# Nanobody design against a bacterial BLUF domain-containing protein

The target was a bacterial protein containing a BLUF domain, a type of flavin-based blue-light sensor. The binder was a nanobody (VHH) of 112 residues.

Target sequence: MNPVTIIYASSAVTRMTDHQLADILRVSVKNNQRDNITGILVYKEGNFMQVLEGDEDMVGKTHAKILADPRHKGVITLIRKPIKNRVFNTWAMGFKNADKLSIDEKKHCSDFLDRPLTDDKYVKDPSIAIRLLLTFNNSIR

Starting nanobody sequence: EVQLVESGGGLVQAGGSLRLSCVASGINFSNDAMAWYRQPPGNERDWVATIWNDLELYADSVKGRFTVSRDNAKNTLYLQMNSLEPEDTATYYCWDITRDIWGQGTLVTVSS

Structure prediction before any mutation:
Amino acid sequence: MNPVTIIYASSAVTRMTDHQLADILRVSVKNNQRDNITGILVYKEGNFMQVLEGDEDMVGKTHAKILADPRHKGVITLIRKPIKNRVFNTWAMGFKNADKLSIDEKKHCSDFLDRPLTDDKYVKDPSIAIRLLLTFNNSIR
Amino acid sequence: EVQLVESGGGLVQAGGSLRLSCVASGINFSNDAMAWYRQPPGNERDWVATIWNDLELYADSVKGRFTVSRDNAKNTLYLQMNSLEPEDTATYYCWDITRDIWGQGTLVTVSS
Repeated sequence: MNPVTIIYASSAVTRMTDHQLADILRVSVKNNQRDNITGILVYKEGNFMQVLEGDEDMVGKTHAKILADPRHKGVITLIRKPIKNRVFNTWAMGFKNADKLSIDEKKHCSDFLDRPLTDDKYVKDPSIAIRLLLTFNNSIR
Repeated sequence: EVQLVESGGGLVQAGGSLRLSCVASGINFSNDAMAWYRQPPGNERDWVATIWNDLELYADSVKGRFTVSRDNAKNTLYLQMNSLEPEDTATYYCWDITRDIWGQGTLVTVSS
């Protein structure tokens, strides 16, 4: 087993309804449980940021299906690296809708959530994306 | 009390090497994502390198010259800086990304 972490951002072709997000989640949880993949998905204002961890071959196949999915575009891979131990291992697919944060939660997150998830800042400084994903990983419970 | 304390900065000639240390106290950072940043005089703080598990990420400007590492037994993060250039002159900070804790910085000056 050769574990890998992939972090990417993308834009939904159209803004997602709660029903559409629930459908994406249900399918993702089922597939990830089958494939021993774990991760989280964050949605904000029509954009996604996602981390997937698991065996390199299985995550690679899942990532390729995600890249081919017509429901989103502009996929930007922020990190694709081998790992020894998973960090995002609590959920087959955890989910956070960042559009539904309270005003106080938004203020708490303002240093890393003040821009679209596809903003070039996350490409130039991947540590901010790692911070974002770690913060929401702890809050999904 | 939780602290990150950087050391190892100083004056070095271009082409030289330095090794920075960041010692954590009051926490065990062995599972944390950790990073090095630098702030050149009169400029914004720039990302340098990140270590996450055994994964190492580097800014393009330092790739091949700098190596981030850690010794979990000593609770210490390292930055090995080789082939230093005057443009590397900055105050270097460590950041515990997981806990959002910054050190106070150590000054590196690279003379031509």

The site on the target combined a helical stretch (P126, S127, I130, R131 and L134), strand residues such as I79 and K81, and the loop from I83 to F88. The acidic loop residues D111 and D125 also belonged to it.

Numbering runs sequentially along each chain rather than following an antibody scheme. All mutations were in the binder, and each mutant was built on the best design so far. Structures and binding effects were computed, not measured, and could be mistaken.

## T50Y/T98S

T50Y/T98S counted as a heavy loser for predicted binding. In the starting binder, T50 in CDR2 hydrogen-bonded to target S127, and the backbone of T98 in CDR3 bonded to target R131. The mutant had no reliable pose. Serine can offer the same backbone bond, so the bulky tyrosine was the likelier culprit, though it was not tested alone.

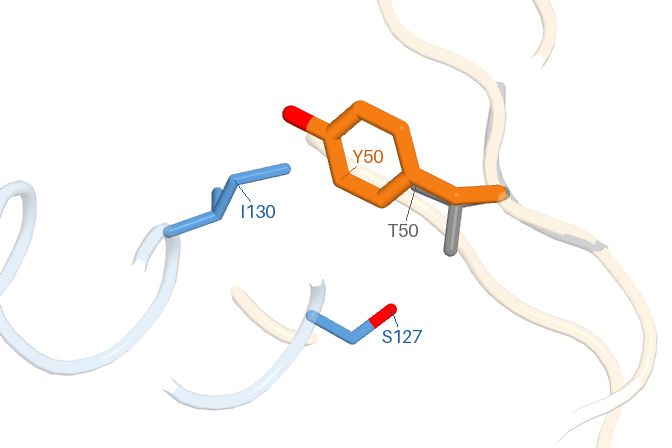
T50Y laid onto the earlier design's pose near target S127 and I130, with the old side chain gray, the new one orange and target residues blue. Dashes in these pictures mark polar contacts in a single prediction; the text goes by what most predictions agree on, which may be fewer bonds.

## A33E/T50I

At first pass, A33E/T50I seemed to hurt predicted binding badly. Binder A33 in CDR1 had only grazed target I130 and L134, a greasy spot where a charged glutamate would probably be unwelcome. Isoleucine also lacks the hydroxyl that T50 could offer target S127. The model could not place this mutant with confidence.

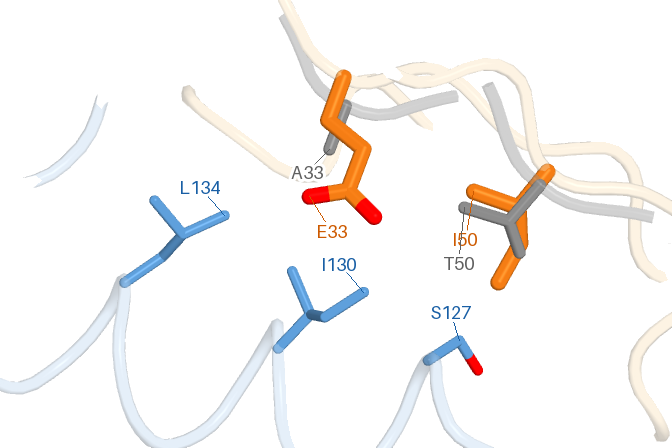
A33E/T50I with target S127, I130 and L134.

## D54N/L57D/D100I

In terms of predicted binding, D54N/L57D/D100I left the binder far inferior to the best design so far. In CDR2, D54 had rested against target K84, and L57 against target I79 and K81. D100 in CDR3 had formed a salt bridge with target R131. No dependable complex emerged, and the loss of hydrophobic contact at position 57 could not be separated from the removal of the other two aspartates.

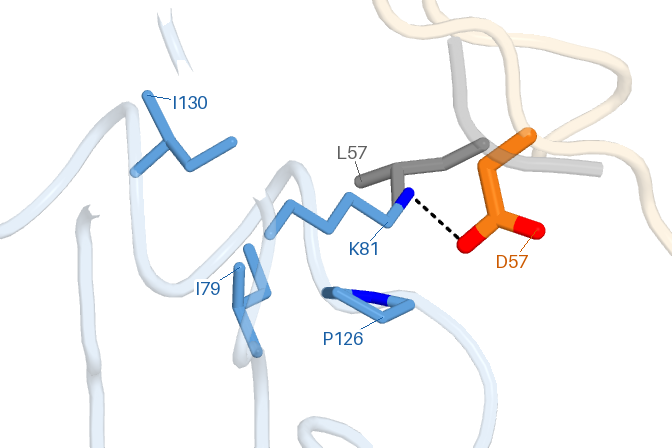
L57D with target I79, K81, P126 and I130.

## D54H/L57H/I97V

Following D54H/L57H/I97V, predicted affinity fell sharply. Binder I97 in CDR3 had lain against target S127, I130 and R131, and valine would reach less of that surface. The histidines put polar rings where the binder had met target K84, I79 and K81. With the pose uncertain, none of the three could be singled out.

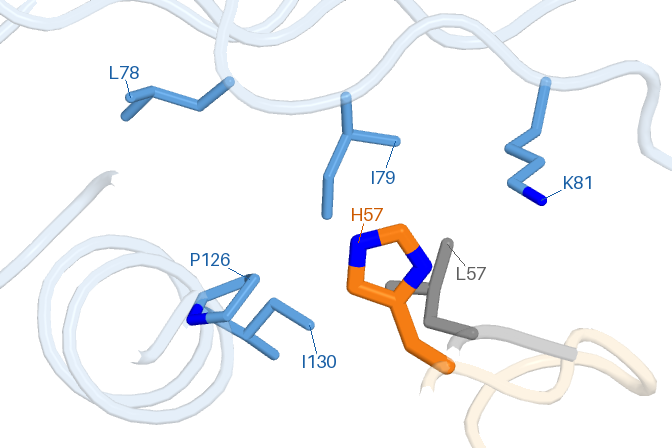
L57H with target L78, I79, K81, P126 and I130.

## W52F/Y58E

The W52F/Y58E mutant's predicted affinity was higher than that of the starting design. In CDR2, W52 had contacted target I7, V87, F88 and I130, while the smaller F52 sat against V87, I130 and L134. Binder position 58 made no lasting contact as either residue.

Elsewhere, binder L55 picked up target T5, and T98 lost its backbone bond to target R131. The hydrophobic patch may have accommodated a smaller side chain more comfortably, although Y58E could also have contributed. Both mutations were carried forward.

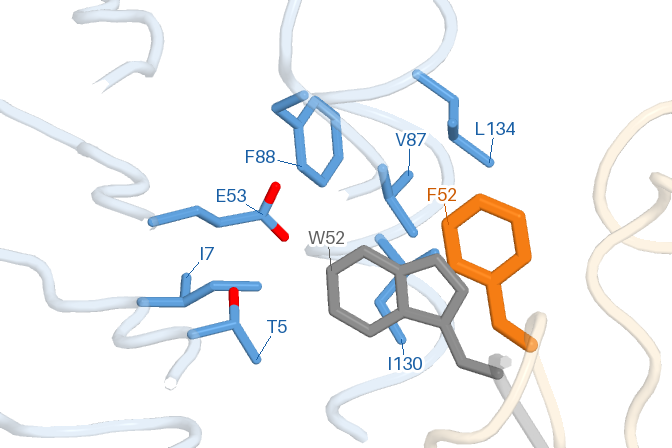
W52F with target residues including I7, V87, F88, I130 and L134.

## F52L/L57Q/D100S

Carrying F52L/L57Q/D100S, the binder was severely impaired in predicted binding and had no trustworthy pose. Leucine kept position 52 hydrophobic, but glutamine made position 57 polar where L57 had covered target I79, K81 and P126. Serine gave up the salt bridge to target R131. This was another poor result with a polar residue at position 57, again alongside other mutations.

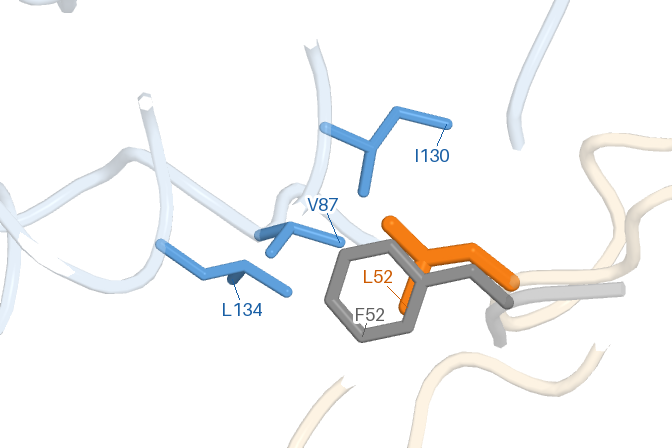
F52L with target V87, I130 and L134.

## A35T/I97Y

A35T/I97Y came out as a big loser in the binding prediction. Binder A35 in CDR1 had just brushed target S127, while I97 lay against S127 and R131 and bonded to R131 through its backbone. Both replacements added bulk beside the same target helix. Crowding was a plausible cause, but there was no reliable complex in which to check it.

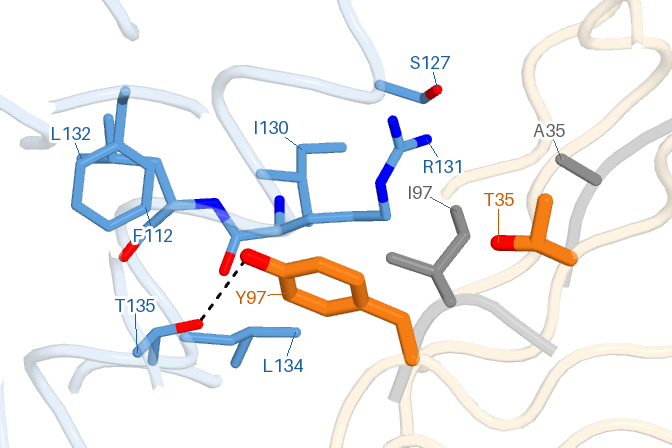
A35T/I97Y with target residues including S127, I130, R131 and L134.

## F52N/D54Y/E56L

A quick look at F52N/D54Y/E56L suggested serious harm to predicted binding, and the binder's placement became uncertain. Asparagine put a polar amide where F52 had met target V87, I130 and L134. Tyrosine displaced D54, which had nestled against target I83 and K84 and hydrogen-bonded to the K84 backbone. Binder E56, also in CDR2, had no stable contact to lose, making the other two mutations the stronger suspects.

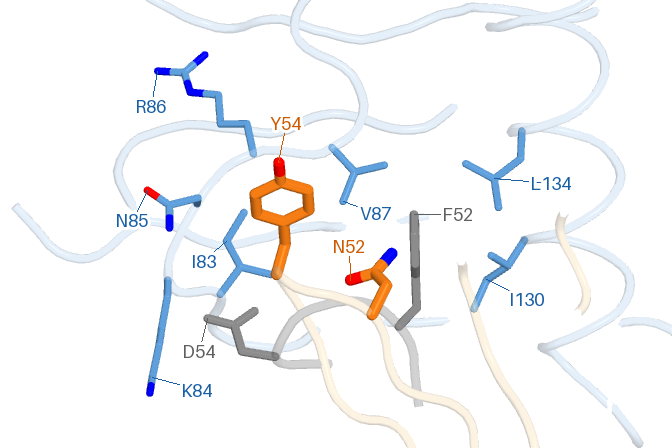
F52N/D54Y with the target's I83 to V87 loop, I130 and L134.

## F52L/D54P/I97K

F52L/D54P/I97K made the binder much inferior to the best design so far in modelled binding. Proline would constrain CDR2 where D54 had bonded to the target's K84 backbone. Lysine replaced I97 with a positive charge beside target R131, which could be repulsive. No convincing pose was found, so the smaller hydrophobic residue at position 52 could not be judged separately.

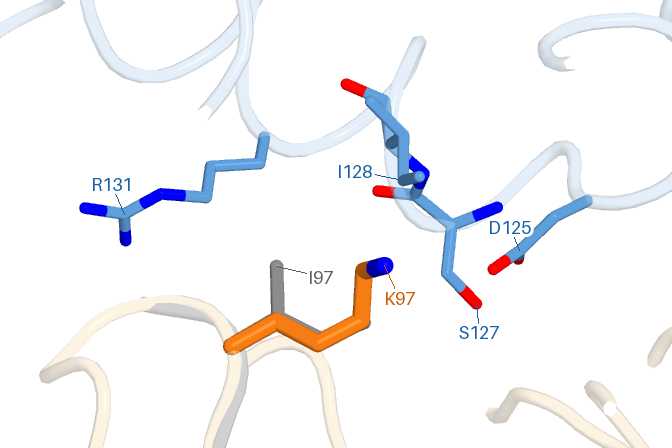
I97K laid onto the earlier design's pose near target D125, S127, I128 and R131.

## D32Y/E56I/D100N

After D32Y/E56I/D100N, predicted affinity rose. Binder D100 had formed a salt bridge with target R131 but also sat close to the negatively charged target D111. Neutral N100 still lay against R131, with neither the bridge nor the repulsion. Binder positions 32 (CDR1) and 56 made no consistent contact before or after, and L55 lost its contact with target T5.

Relief from D111 may have outweighed the lost bridge. However, all three mutations removed a negative charge, and their effects were not isolated. All three were kept.

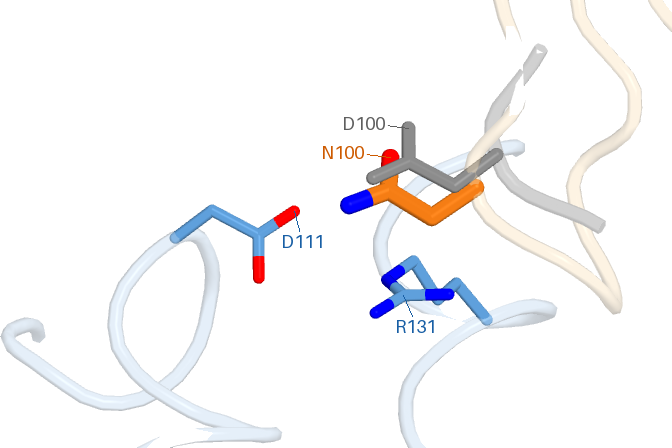
D100N with target D111 and R131.

## F52L/L55W/I97K

The predicted affinity of F52L/L55W/I97K was much lower than that of the best design so far. F52 had been touching target V87, F88, I130 and L134, and L55 in CDR2 had leaned on target K81. Tryptophan may have been too large for position 55, and lysine at 97 again brought a like charge toward target R131. The pose was too uncertain to settle the cause.

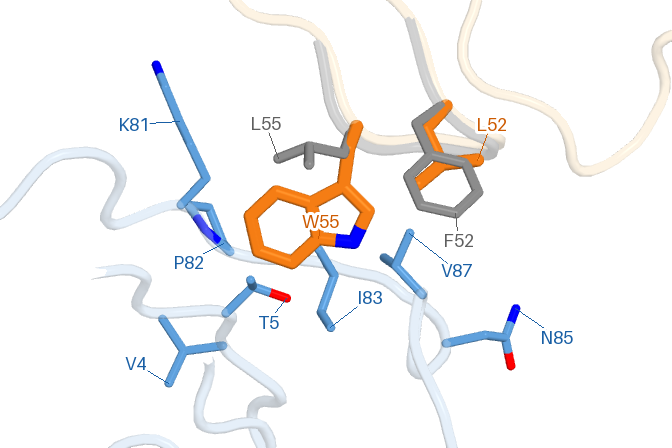
F52L/L55W laid onto the earlier design's pose near target residues including T5, K81, I83 and V87.

## I56N/L57N

With I56N/L57N, the binder was greatly weakened in predicted binding. It still had a pose to inspect. L57 had pressed against target I79 and P126, whereas N57 only skimmed those residues and K81. Binder N56 gained a faint touch on target K81, and D54 lost its contact with target I83. A short polar side chain at 57 probably covered the nonpolar surface poorly, though I56N may have shared the blame.

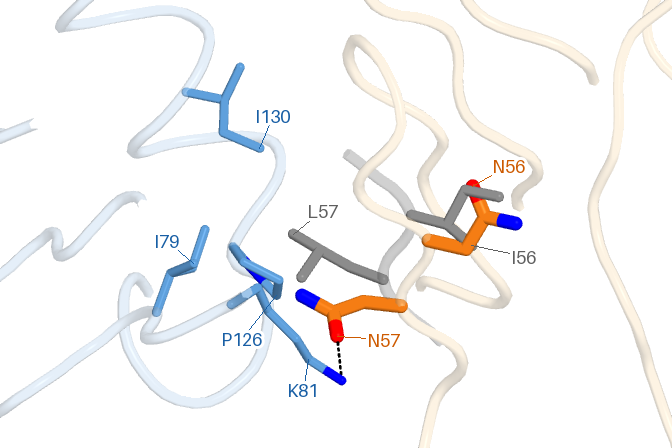
I56N/L57N with target I79, K81, P126 and I130.

## D54P/I97D/N100L

D54P/I97D/N100L rated as a major loser for predicted binding and could not be positioned reliably. Proline again replaced the binder residue that bonded to the target's K84 backbone, and leucine replaced N100 beside target R131. Aspartate at 97 might in principle have paired with R131, but it sacrificed the nonpolar surface of isoleucine. Mutants with either charge at 97 had now fared badly, always with other mutations present.

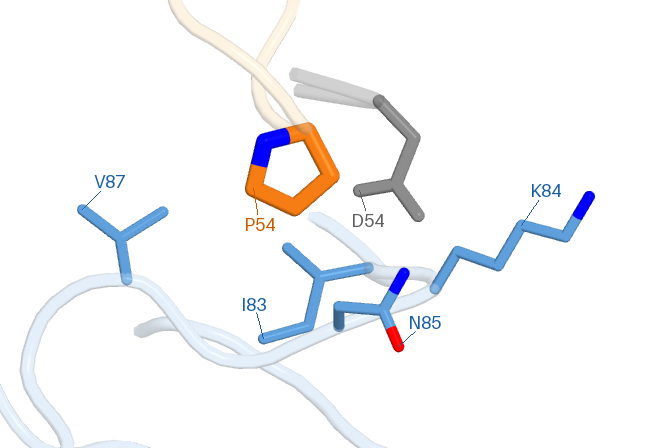
D54P with target I83, K84, N85 and V87.

## N53W/I56W/L57M

On a first reading, N53W/I56W/L57M appeared to damage predicted binding greatly. Binder N53 in CDR2 had scarcely reached target V87, while W53 lay against both V87 and L134. M57 retained the leucine's contacts with target I79 and P126, and W56 made no lasting contact. The contacts did not explain the loss: added hydrophobic contact was no guarantee of a better prediction.

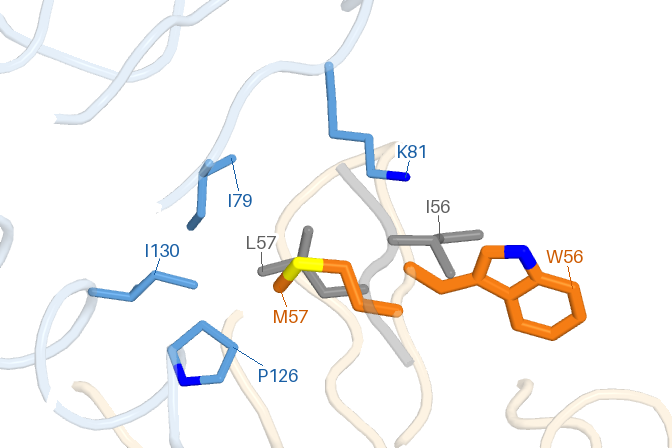
I56W/L57M with target I79, K81, P126 and I130.

## N31L/F52L/R99K

For predicted binding, N31L/F52L/R99K made the binder superior to the best design so far. L52 kept target V87 and I130 but gave up the phenylalanine's contacts with F88 and L134. Position 31 in CDR1 remained without a regular target contact, and K99 in CDR3 lightly touched target R131, where R99 had made no firm contact.

CDR3 also engaged the target helix more fully: W95 gained S127, I97 regained I130, and the T98 backbone bonded to R131 again. The smaller leucine may have let the binder settle closer, but it could not be credited alone. The result did suggest that earlier mutants containing F52L had suffered mainly from their other mutations. All three mutations were retained.

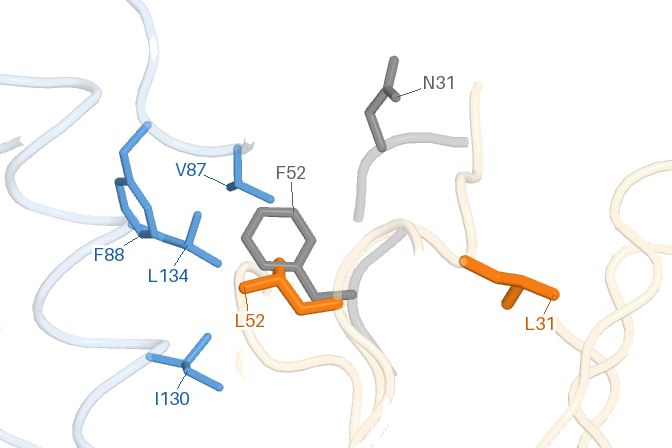
N31L/F52L with target V87, F88, I130 and L134.

## N53S/L55I/I97T

Predicted affinity dropped steeply after N53S/L55I/I97T, leaving no credible pose. Binder N53 had only fleetingly met target N85, R86 and V87, and L55 had rested on target K81. I97 had covered target I130 and R131. Threonine keeps isoleucine's branching but is smaller and more polar, so it may have covered that helix less well. The two CDR2 mutations could also have mattered.

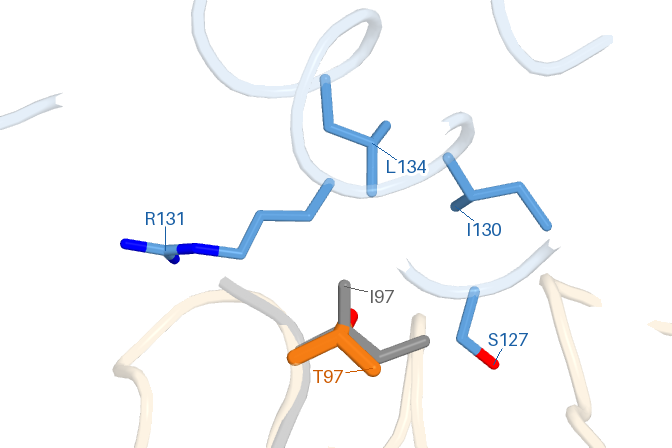
I97T laid onto the earlier design's pose near target S127, I130, R131 and L134.

## L52W/N100D

The L52W/N100D mutant, which restored two starting residues, had lower predicted affinity than the best design so far. W52 added target I7, F88 and L134 to the leucine's contacts. D100 recovered the salt bridge with target R131, along with the like-charge approach to D111.

Binder Y32 gained target L134, and N53 gained V87 and a bond to the N85 backbone, but I97 lost target I130. The extra contacts apparently did not make up for the repulsion near D111, the altered CDR3 fit, or both.

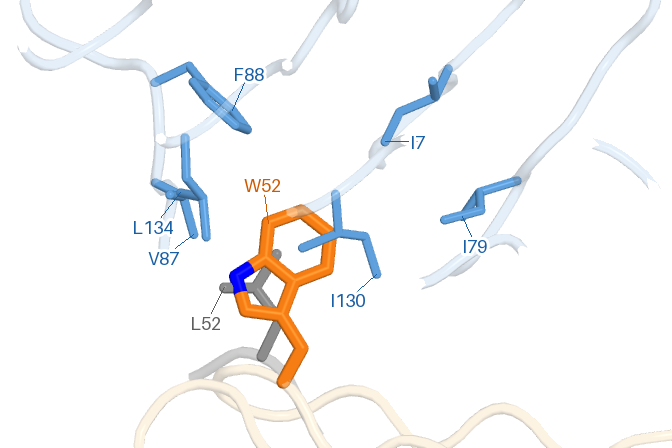
L52W with target I7, I79, V87, F88, I130 and L134.

## The final design

The best design overall came from the N31L/F52L/R99K mutant. Relative to the start, it carried N31L/D32Y/W52L/E56I/Y58E/R99K/D100N. Its predicted binding was far better, and its interface was modelled with confidence.

Final nanobody sequence: EVQLVESGGGLVQAGGSLRLSCVASGINFSLYAMAWYRQPPGNERDWVATILNDLILEADSVKGRFTVSRDNAKNTLYLQMNSLEPEDTATYYCWDITKNIWGQGTLVTVSS

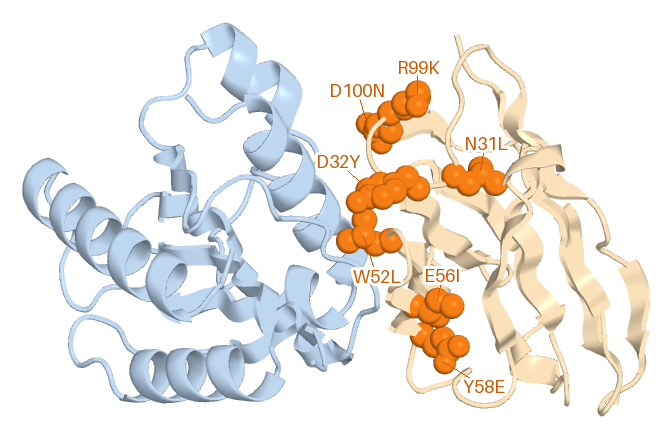
The whole final complex, with the target pale blue, the binder pale orange and side chains that differ from the start as orange spheres.

## What the predictions favored against this target

The target's helix and adjoining D125 carried much of the modelled interface. Binder framework residues Y37 and W47 hydrogen-bonded to target D125 and S127 respectively, and T50 also bonded to S127. In CDR3, W95 and I97 lay along the helix, while the I97 and T98 backbones bonded to target R131. The predictions favored keeping a small hydroxyl side chain at 50 and isoleucine at 97. Y37, W47 and W95 were never varied.

On the neighboring surface, they favored moderately sized hydrophobic residues: binder L52 against target V87 and I130, L55 against K81, and L57 against I79 and P126. Binder Y32 also touched target V87 in the final model, and D54 held the backbone of target K84 and N85. At binder position 100, the favored designs had a neutral asparagine, which met target R131 without placing a negative charge near D111.

The predictions argued against bulk at binder positions 33, 35, 50, 53 and 55, polar residues at 52 and 57, and replacing D54 or I97. Every mutant combined several mutations, so these preferences remained inferences. Overall, the favored binder fitted closely along the helix with modest side chains, even where larger ones made more contacts.